# Tuning a minibinder against a bacterial GCN5-related N-acetyltransferase

The surface to be covered on this bacterial GCN5-related N-acetyltransferase is built largely from beta strands, with helices and loops alongside. The strands offer small alanine, glycine and threonine residues among larger hydrophobic and acidic ones. The helices contribute aspartate and glutamate, and one loop is rich in glycine and proline.

Target sequence: MTYVREGRPEETAELTGLALRSKAHWGYDEAFMAACRDELTVTPDDMAHGRTVVAEQDGRILGFTTLAGEPPEGALAMMFVEPDAIGRGVGRLLFEHTVARARRSGFVRLTIDADPNAESFYTAMGAVRIGSTPSGSVPGRALPLLELGLVGRRAD

The binder is a 67-residue miniprotein containing both strands and helix. In its starting form, it cannot be placed reliably on the target.

Starting binder sequence: RLPASFSPRWRIHLIPQPRGTRLRLLRGREIVSVRVSELTPEEREAIFAWLAARMGEEEARAALAAD

Co-folded model of the target and the binder:
């Protein structure tokens, strides 16, 4: 049975490895992956205050998310699923759990710098594309910028 | 309120809104939000440099001129 729990501070290296495997699964070459390494590194600050949650099955972490920011505005800073767990509902489980935690913490909206390969997943979950934003790691690359409203009406 | 300079780890979002463009800066747990119209000339120059390095000067200038 897959369940969601808070990430532990000692798991940062494991989660970083998961993020790298997940990103590379979409076929990005080694130079691209090297350029992204800093943004894919999970830090102890990412683990604090329950902002990082993991999906676990039989002692194995299958995916994780990280929230950034302070209420009322934040970001879904990371969301990664092991390549061999894609298509098994882990992404939805993590997303729904993370949104519920964000609401309880007082967030009213989250932004998402979405990998183009993941944009359809986020829009299916209710996020709306509000534009694009330059990648912080790869010059010349733009990412879909999405927004998810958590409480009340959408911004006019 | 804004950093004096921006490292590669910062992400800078320009978010169009009816009341003017909002600038959002993110690094780890830190999020700072301010309207582009409220930037000092020094802050605007620093943000322009960050954007121009990633999208080119023409596009960076256009993005900051949305107000």
């Amino acid at each position: 049975m897959t369940y969601v729990r808070e990430g532990r501070p000692e798991e940062t290296a494991e989660l970083t490895g998961l993020a790298l495997r997940s990103k590379a699964h979409w076929g990005y070459d080694e130079a691209f992956m090297a350029a992204c390494r800093d943004e894919l590194t999970v830090t102890p600050d990412d683990m604090a205050h329950g902002r990082t949650v993991v999906a676990e099955q039989d002692g194995r972490i299958l995916g994780f998310t990280t929230l950034a920011g302070e209420p009322p505005e934040g970001a879904l800073a990371m969301m990664f699923v092991e390549p061999d767990a894609i298509g098994r509902g882990v992404g939805r489980l993590l997303f729904e759990h993370t949104v519920a935690r964000a609401r309880r913490s007082g967030f009213v909206r989250l932004t998402i710098d979405a990998d183009p390969n993941a944009e359809s997943f986020y829009t299916a979950m209710g996020a709306v594309r509000i534009g694009s934003t330059p990648s912080g790691s790869v010059p010349g690359r733009a990412l879909p910028l999405l927004e998810l409203g958590l409480v009340g009406r959408r911004a006019d | 309120r804004l950093p004096a300079s921006f490292s590669p780890r910062w992400r800078i979002h320009l978010i169009p809104q009816p009341r003017g463009t909002r600038l959002r800066l993110l690094r780890g747990r830190e999020i700072v939000s301010v309207r582009v119209s409220e930037l000092t000339p020094e802050e605007r120059e620093a943000i322009f440099a960050w954007l121009a390095a990633r999208m080119g000067e023409e596009e960076a200038r256009a993005a900051l001129a949305a107000d």

Each step applies one or more mutations to the best design so far. All structures, and the direction of every change in binding, are computed predictions that no measurement has confirmed.

## Step 1: I31L/R54H

I31L/R54H scores about level with the starting design. Position 31, on the binder's third strand, trades one branched hydrophobic side chain for its isomer, while position 54, on its first helix, trades a long cation for a mostly neutral ring. Neither design settles into a dependable position on the target, so there are no contacts to compare. Both mutations are dropped.

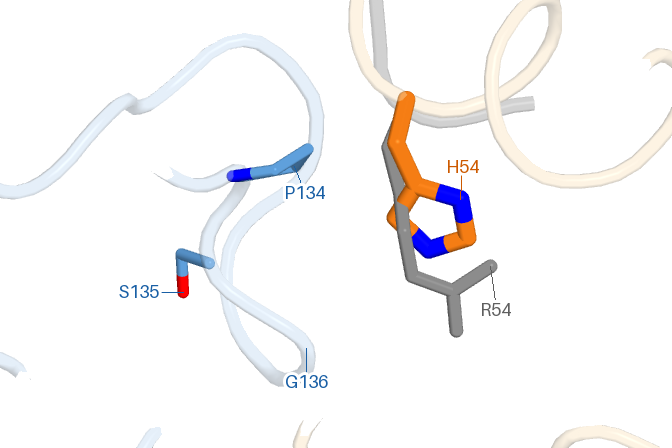
Binder mutation R54H is shown with target P134, S135 and G136, with the old side chain gray, the new one orange and target residues blue, as in all the close-ups. Throughout, dashed lines are the polar contacts of just the one model drawn; the text counts only contacts that most of the models share.

## Step 2: H13F

H13F is expected to make little difference. Phenylalanine keeps a flat ring on the binder's first strand but lacks histidine's hydrogen-bonding nitrogens. The binder's placement stays uncertain, so the tie says little about what this position prefers, and histidine stays.

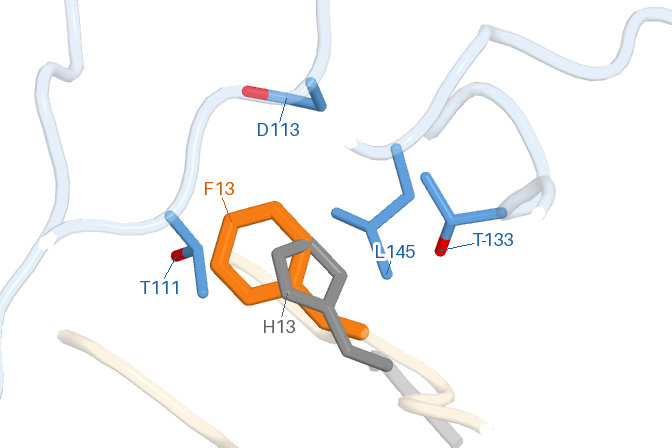
Binder mutation H13F is shown with target T111, D113, T133 and L145.

## Step 3: R11Y/P18R

With R11Y/P18R, the design is predicted to bind worse. The binder's first strand exchanges a positive charge for an aromatic ring, and a loop exchanges a rigid proline for a flexible arginine. Without a trustworthy complex, neither mutation can be singled out, and the starting design is kept.

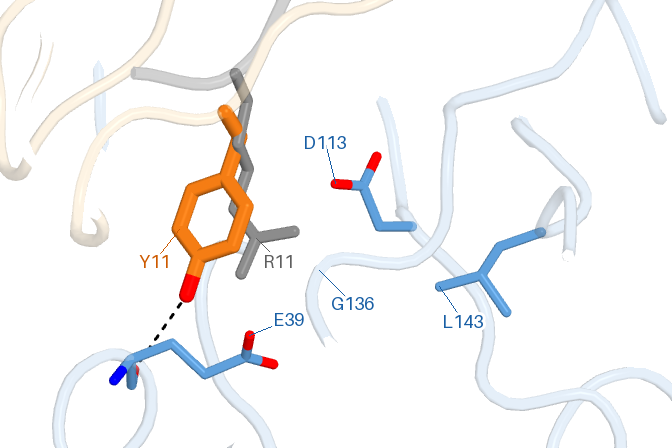
Binder mutation R11Y appears with target E39, D113, G136 and L143.

## Step 4: R11N

R11N scores below the starting design. Asparagine is polar but neutral and much shorter than arginine. There are still no dependable contacts, but both designs lacking binder R11 fare worse, which suggests that its charge or reach is useful against a partly acidic surface. Arginine is retained.

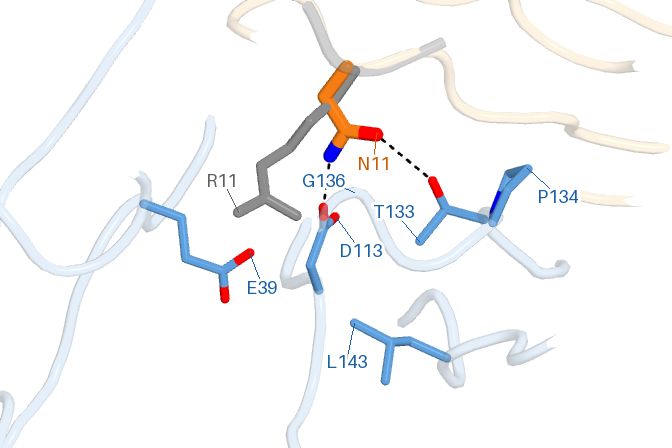
Binder mutation R11N is drawn with target E39, D113, T133, P134, G136 and L143.

## Step 5: G28L

G28L is expected to hurt binding. Binder G28 lies in the loop between the second and third strands. Glycine can adopt backbone angles that are costly for leucine, so the mutation may strain the turn, although no reliable complex is available to support that idea. Glycine stays.

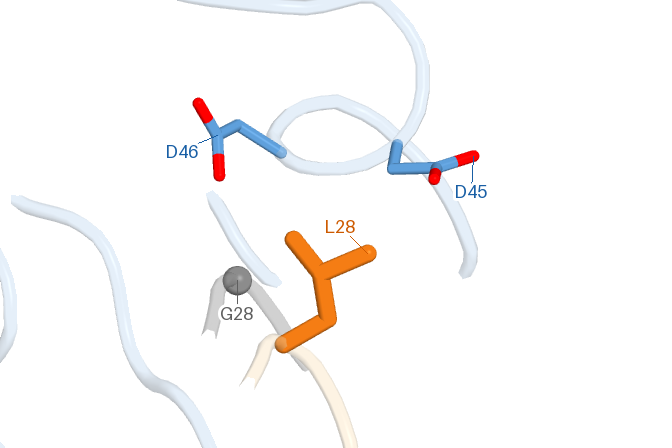
Binder mutation G28L is shown with target D45 and D46.

## Step 6: I15V/I31M

I15V/I31M is predicted to bind far better, and the binder now takes up a well-defined position. Binder V15, on the first strand, only grazes target T111, I130 and L145. Binder M31, on the third strand, rests against target G69 and G74.

Glycines leave the backbone exposed, and flexible, unbranched methionine may lie along it more easily than isoleucine does. Valine, one carbon smaller than isoleucine, may also relieve crowding. The mutations arrive together, so the credit cannot be divided. Both are carried forward in the new best design so far.

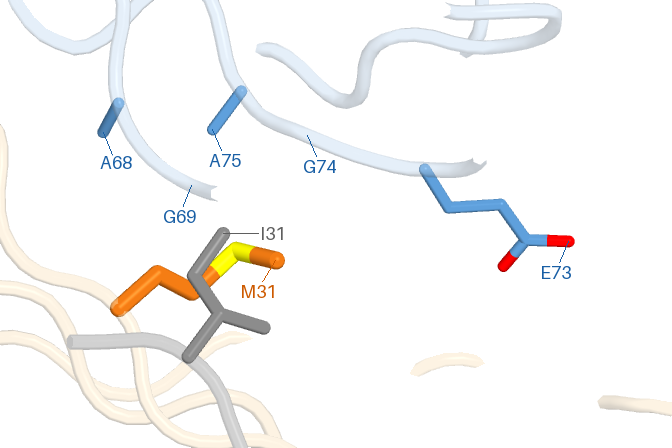
Binder mutation I31M appears with target A68, G69, E73, G74 and A75.

## Step 7: E30D

E30D leaves predicted binding about the same. Binder E30, on the third strand, holds its negative charge close to that of target D45. The shorter aspartate avoids this close approach and merely brushes target A68, but neighbouring binder R29 loses its packing and salt bridge with target D45. The relief and the loss may cancel, and the mutation is not kept.

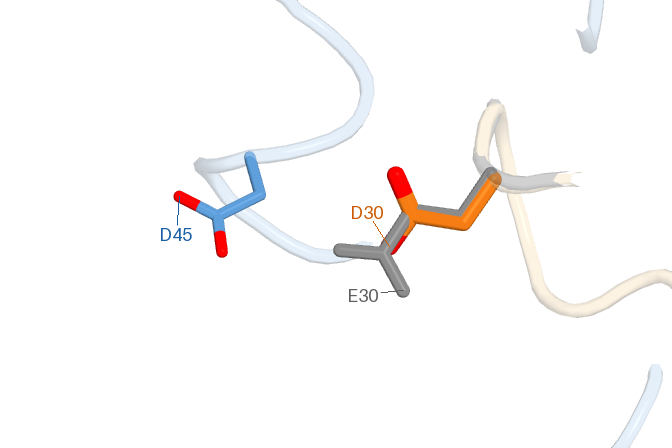
Binder mutation E30D is shown with target D45.

## Step 8: I12F/L14D

The modelled interface deteriorates sharply with I12F/L14D. Beforehand, binder I12 and L14 tie the first strand to target T133 through backbone hydrogen bonds, and L14 also sits against target P134. Afterwards, the binder has no reliable placement.

Side chains can affect backbone bonds by changing how a strand sits. Aspartate is a poor strand former and a poor partner for a nonpolar proline ring, while phenylalanine adds bulk. Either could be responsible, and both are discarded.

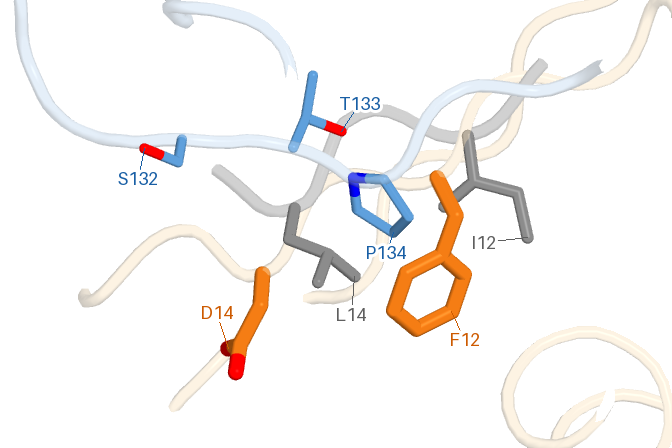
Binder mutations I12F/L14D are drawn with target S132, T133 and P134.

## Step 9: I12R/V15I

I12R/V15I scores far below the best design so far. The complex becomes too uncertain to show the backbone bond from binder position 12 to target T133, or the light contacts that binder V15 makes. Arginine puts a long, charged side chain on the first strand, and V15I reverses part of step 6. The result fits a benefit from valine but does not establish one, since I12R could cause the damage alone. Neither mutation is kept.

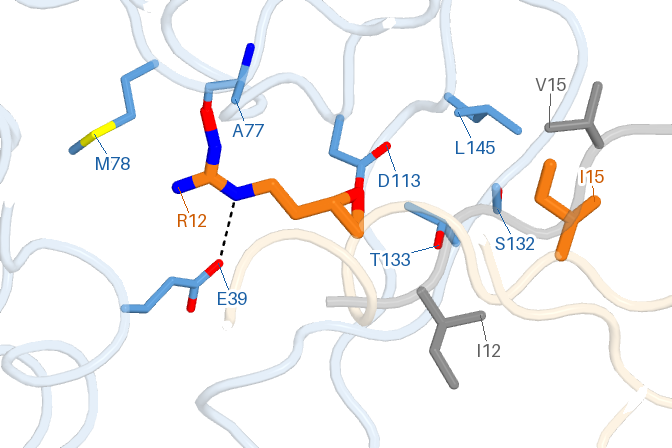
Binder mutations I12R/V15I appear with target E39, A77, M78, D113, S132, T133 and L145.

## Step 10: R24F

R24F is expected neither to help nor to hurt appreciably. Binder R24, on the second strand, lies against target E73 and forms a salt bridge with it, whereas phenylalanine keeps only the packing.

Elsewhere, binder V15, M31 and W50 gain packing with target I130, E73 and P134, respectively. In return, binder R11 and H13 lose packing with target E39 and I112, and binder L14 loses its backbone bond to target T133. The exchange appears roughly even, and the design keeps R24.

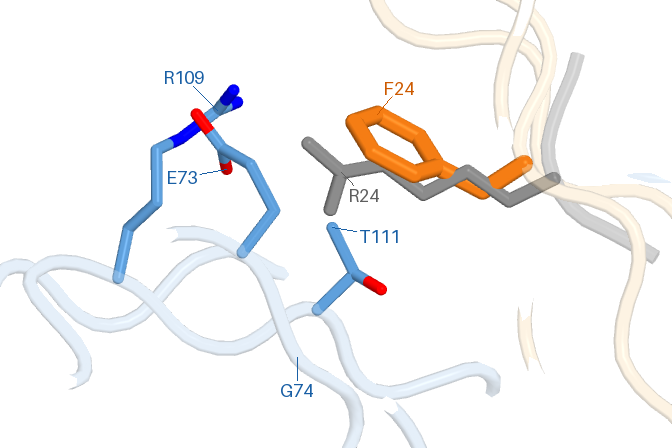
Binder mutation R24F is shown with target E73, G74, R109 and T111.

## Step 11: E30R

The modelled interface improves with E30R. Where binder E30 brings a like charge close to target D45, arginine forms a salt bridge. Binder R24 also gains hydrogen bonds to target T111 and the backbone of target G74.

Compare step 7, where aspartate withdraws the negative charge from target D45 with no net benefit. Reversing the charge turns repulsion into attraction, which plausibly explains the difference. E30R joins I15V/I31M in the best design so far.

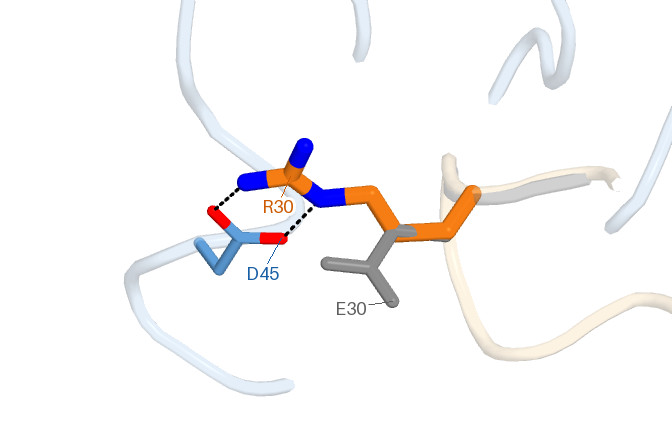
Binder mutation E30R is drawn with target D45.

## Step 12: R24H

R24H scores above the best design so far. Binder position 24 gives up its packing and salt bridge with target E73, along with its hydrogen bonds to target G74 and T111. Histidine simply rests on target T111, while binder M31 extends its packing to target E73.

The contacts alone do not explain the gain. One possibility is that a compact polar side chain fits this spot at less cost than a long arginine, which must be held still and partly stripped of water. R24H is carried forward.

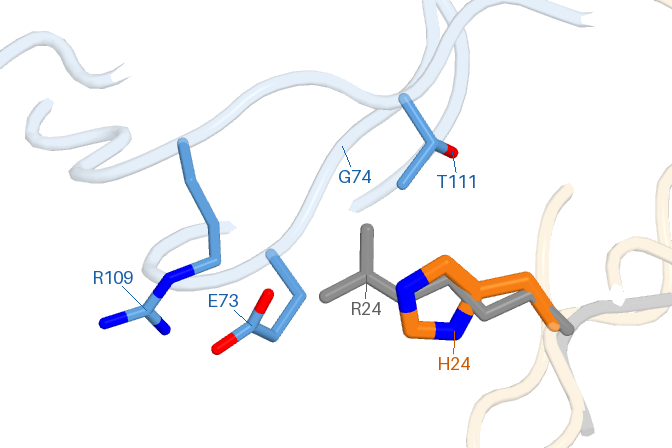
Binder mutation R24H appears with target E73, G74, R109 and T111.

## Step 13: R9K

The R9K design is predicted to bind about as well as the best design so far. Binder R9, in the loop before the first strand, lies against target D38 and forms a salt bridge with it. Lysine keeps the charge but makes only glancing contact. This bridge may therefore contribute little, as is common for ion pairs on flexible loops. Arginine stays.

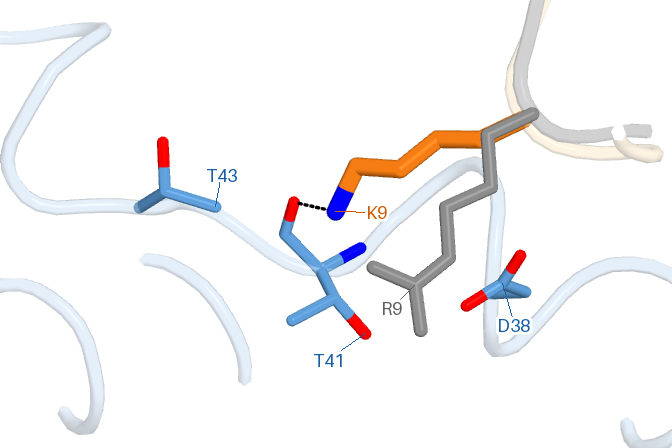
Binder mutation R9K is shown with target D38, T41 and T43.

## Step 14: L26Q

L26Q is predicted to bind worse. Binder L26, on the second strand, sits against target A75, whereas glutamine shifts to target A77. Other contacts move too: binder I12 loses its backbone bond to target T133, binder H13 loses its hydrogen bond and packing with target T111, and binder R29 comes close to the like charge of target R51.

Alanine's methyl group offers an amide no hydrogen-bonding partner, so leucine probably suits this patch better and helps seat the strands. It is retained.

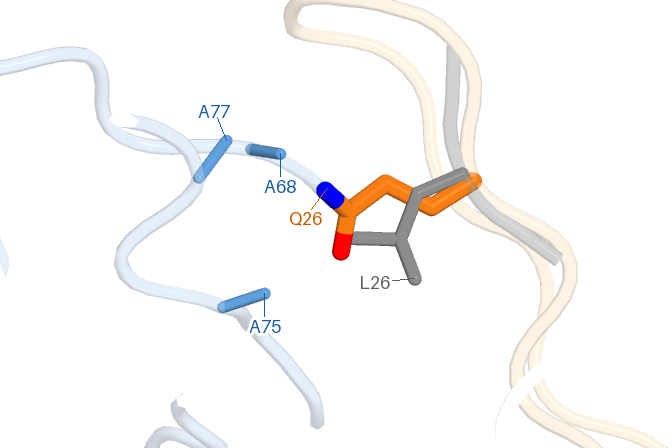
Binder mutation L26Q is drawn with target A68, A75 and A77.

## Step 15: H24N

H24N scores about level with the best design so far. Asparagine replaces histidine's packing against target T111 with a hydrogen bond to it, and binder S33 gains contact with target E73.

At binder position 24, phenylalanine ties with arginine, histidine scores above arginine, and asparagine ties with histidine. Although the backgrounds differ, the pattern suggests a preference for a modestly sized polar residue beside target T111. Histidine is kept.

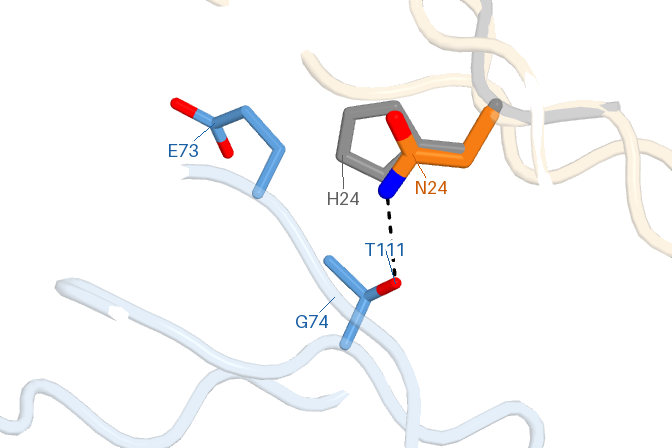
Binder mutation H24N appears with target E73, G74 and T111.

## Step 16: P16I/M31W

P16I/M31W is expected to hurt binding severely. Binder P16, on the first strand, rests on target I130, and binder M31 spreads over target A68, G69, E73 and G74. With both replaced, the binder can no longer be positioned with confidence. Tryptophan's rigid rings may not fit where methionine does, or losing proline may alter the strand's shape. This step cannot separate the two effects, and both mutations are dropped.

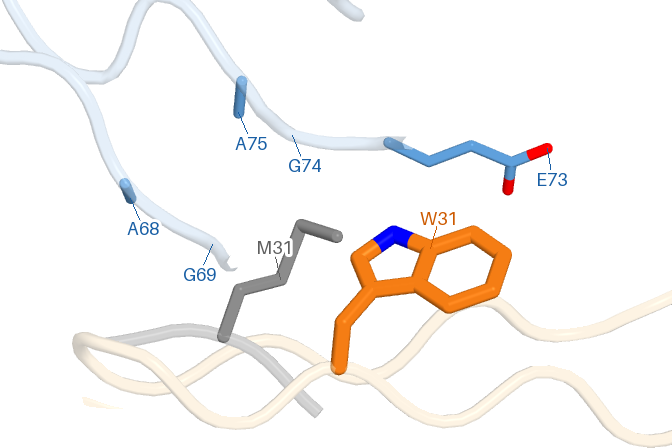
Binder mutation M31W is shown with target A68, G69, E73, G74 and A75.

## Step 17: M31P

With M31P, the modelled interface deteriorates greatly. Methionine's packing across target A68, G69, E73 and G74 gives way to an ill-defined complex. This single mutation shows that binder position 31 is sensitive in its own right. Proline lacks both methionine's reach and a backbone NH, so the cause could be lost packing, a distorted third strand, or both. Methionine stays.

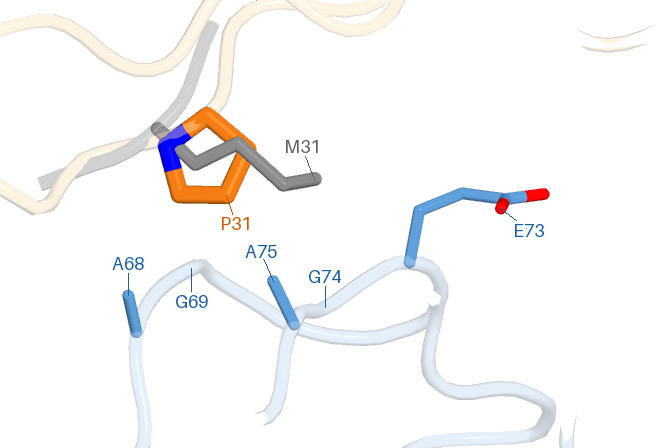
Binder mutation M31P is drawn with target A68, G69, E73, G74 and A75.

## Step 18: H13L

H13L leaves predicted binding essentially unchanged. Binder H13 hydrogen-bonds to target T111 and D113 and nestles against both, as well as target I112 and L145. Leucine keeps only the packing with target D113 and L145, and binder I12 loses its backbone bond to target T133.

Hydrogen bonds at an interface replace bonds to water, so their net value may be small enough here for a nonpolar side chain to do equally well. The mutation is not adopted.

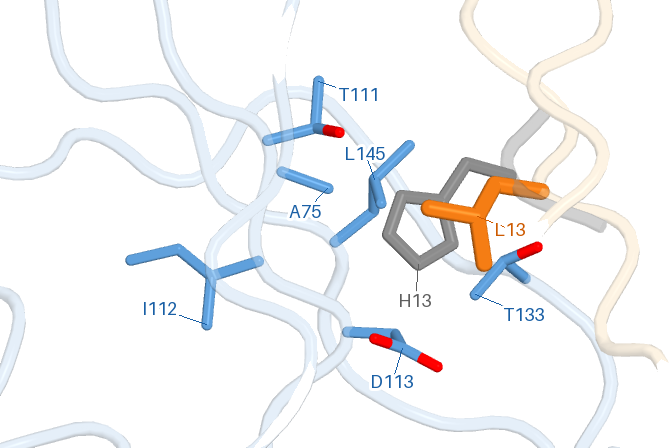
Binder mutation H13L appears with target A75, T111, I112, D113, T133 and L145.

## The design with I15V/R24H/E30R/I31M

The best design overall is the one reached in step 12, carrying I15V/R24H/E30R/I31M. It is predicted to bind far better than the starting design, and its interface is modelled with confidence.

Final binder sequence: RLPASFSPRWRIHLVPQPRGTRLHLLRGRRMVSVRVSELTPEEREAIFAWLAARMGEEEARAALAAD

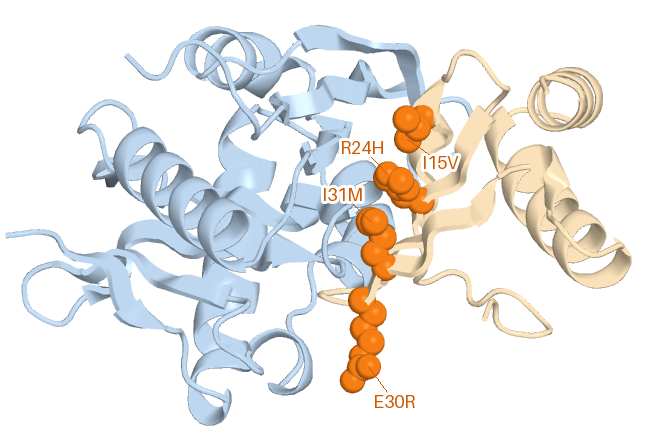
The whole final complex is shown with the target pale blue, the binder pale orange and the side chains that differ from the start as orange spheres.

## What this target wants from a binder

The predictions favor a first strand held against target T133 by backbone hydrogen bonds from binder I12 and L14, with nonpolar support nearby. Binder L14, W50 and M55 gather around target P134, binder P16 meets target I130, and binder R54 bonds to the target backbone at G136 and G140. On the other strands, they favor leucine at binder position 26 against target A75, and flexible methionine at 31 over target G69 and G74, the latter in combination with a small valine at 15.

Toward the acidic residues, the predictions favor positive charge. Binder R30 and R29 pair with target D45, and binder R11 bridges target E39 and D113. That preference has limits: binder position 24 does best with compact, polar histidine or asparagine beside target T111, even at the cost of a salt bridge to target E73. Binder position 9 tolerates lysine, and 13 tolerates leucine.

The predictions argue against an acid at binder position 30, removing arginine at 11, glutamine at 26, leucine in place of the loop glycine at 28, and proline at 31. The pairs I12F/L14D, I12R/V15I and P16I/M31W are also strongly disfavored, although the share of each mutation remains unknown.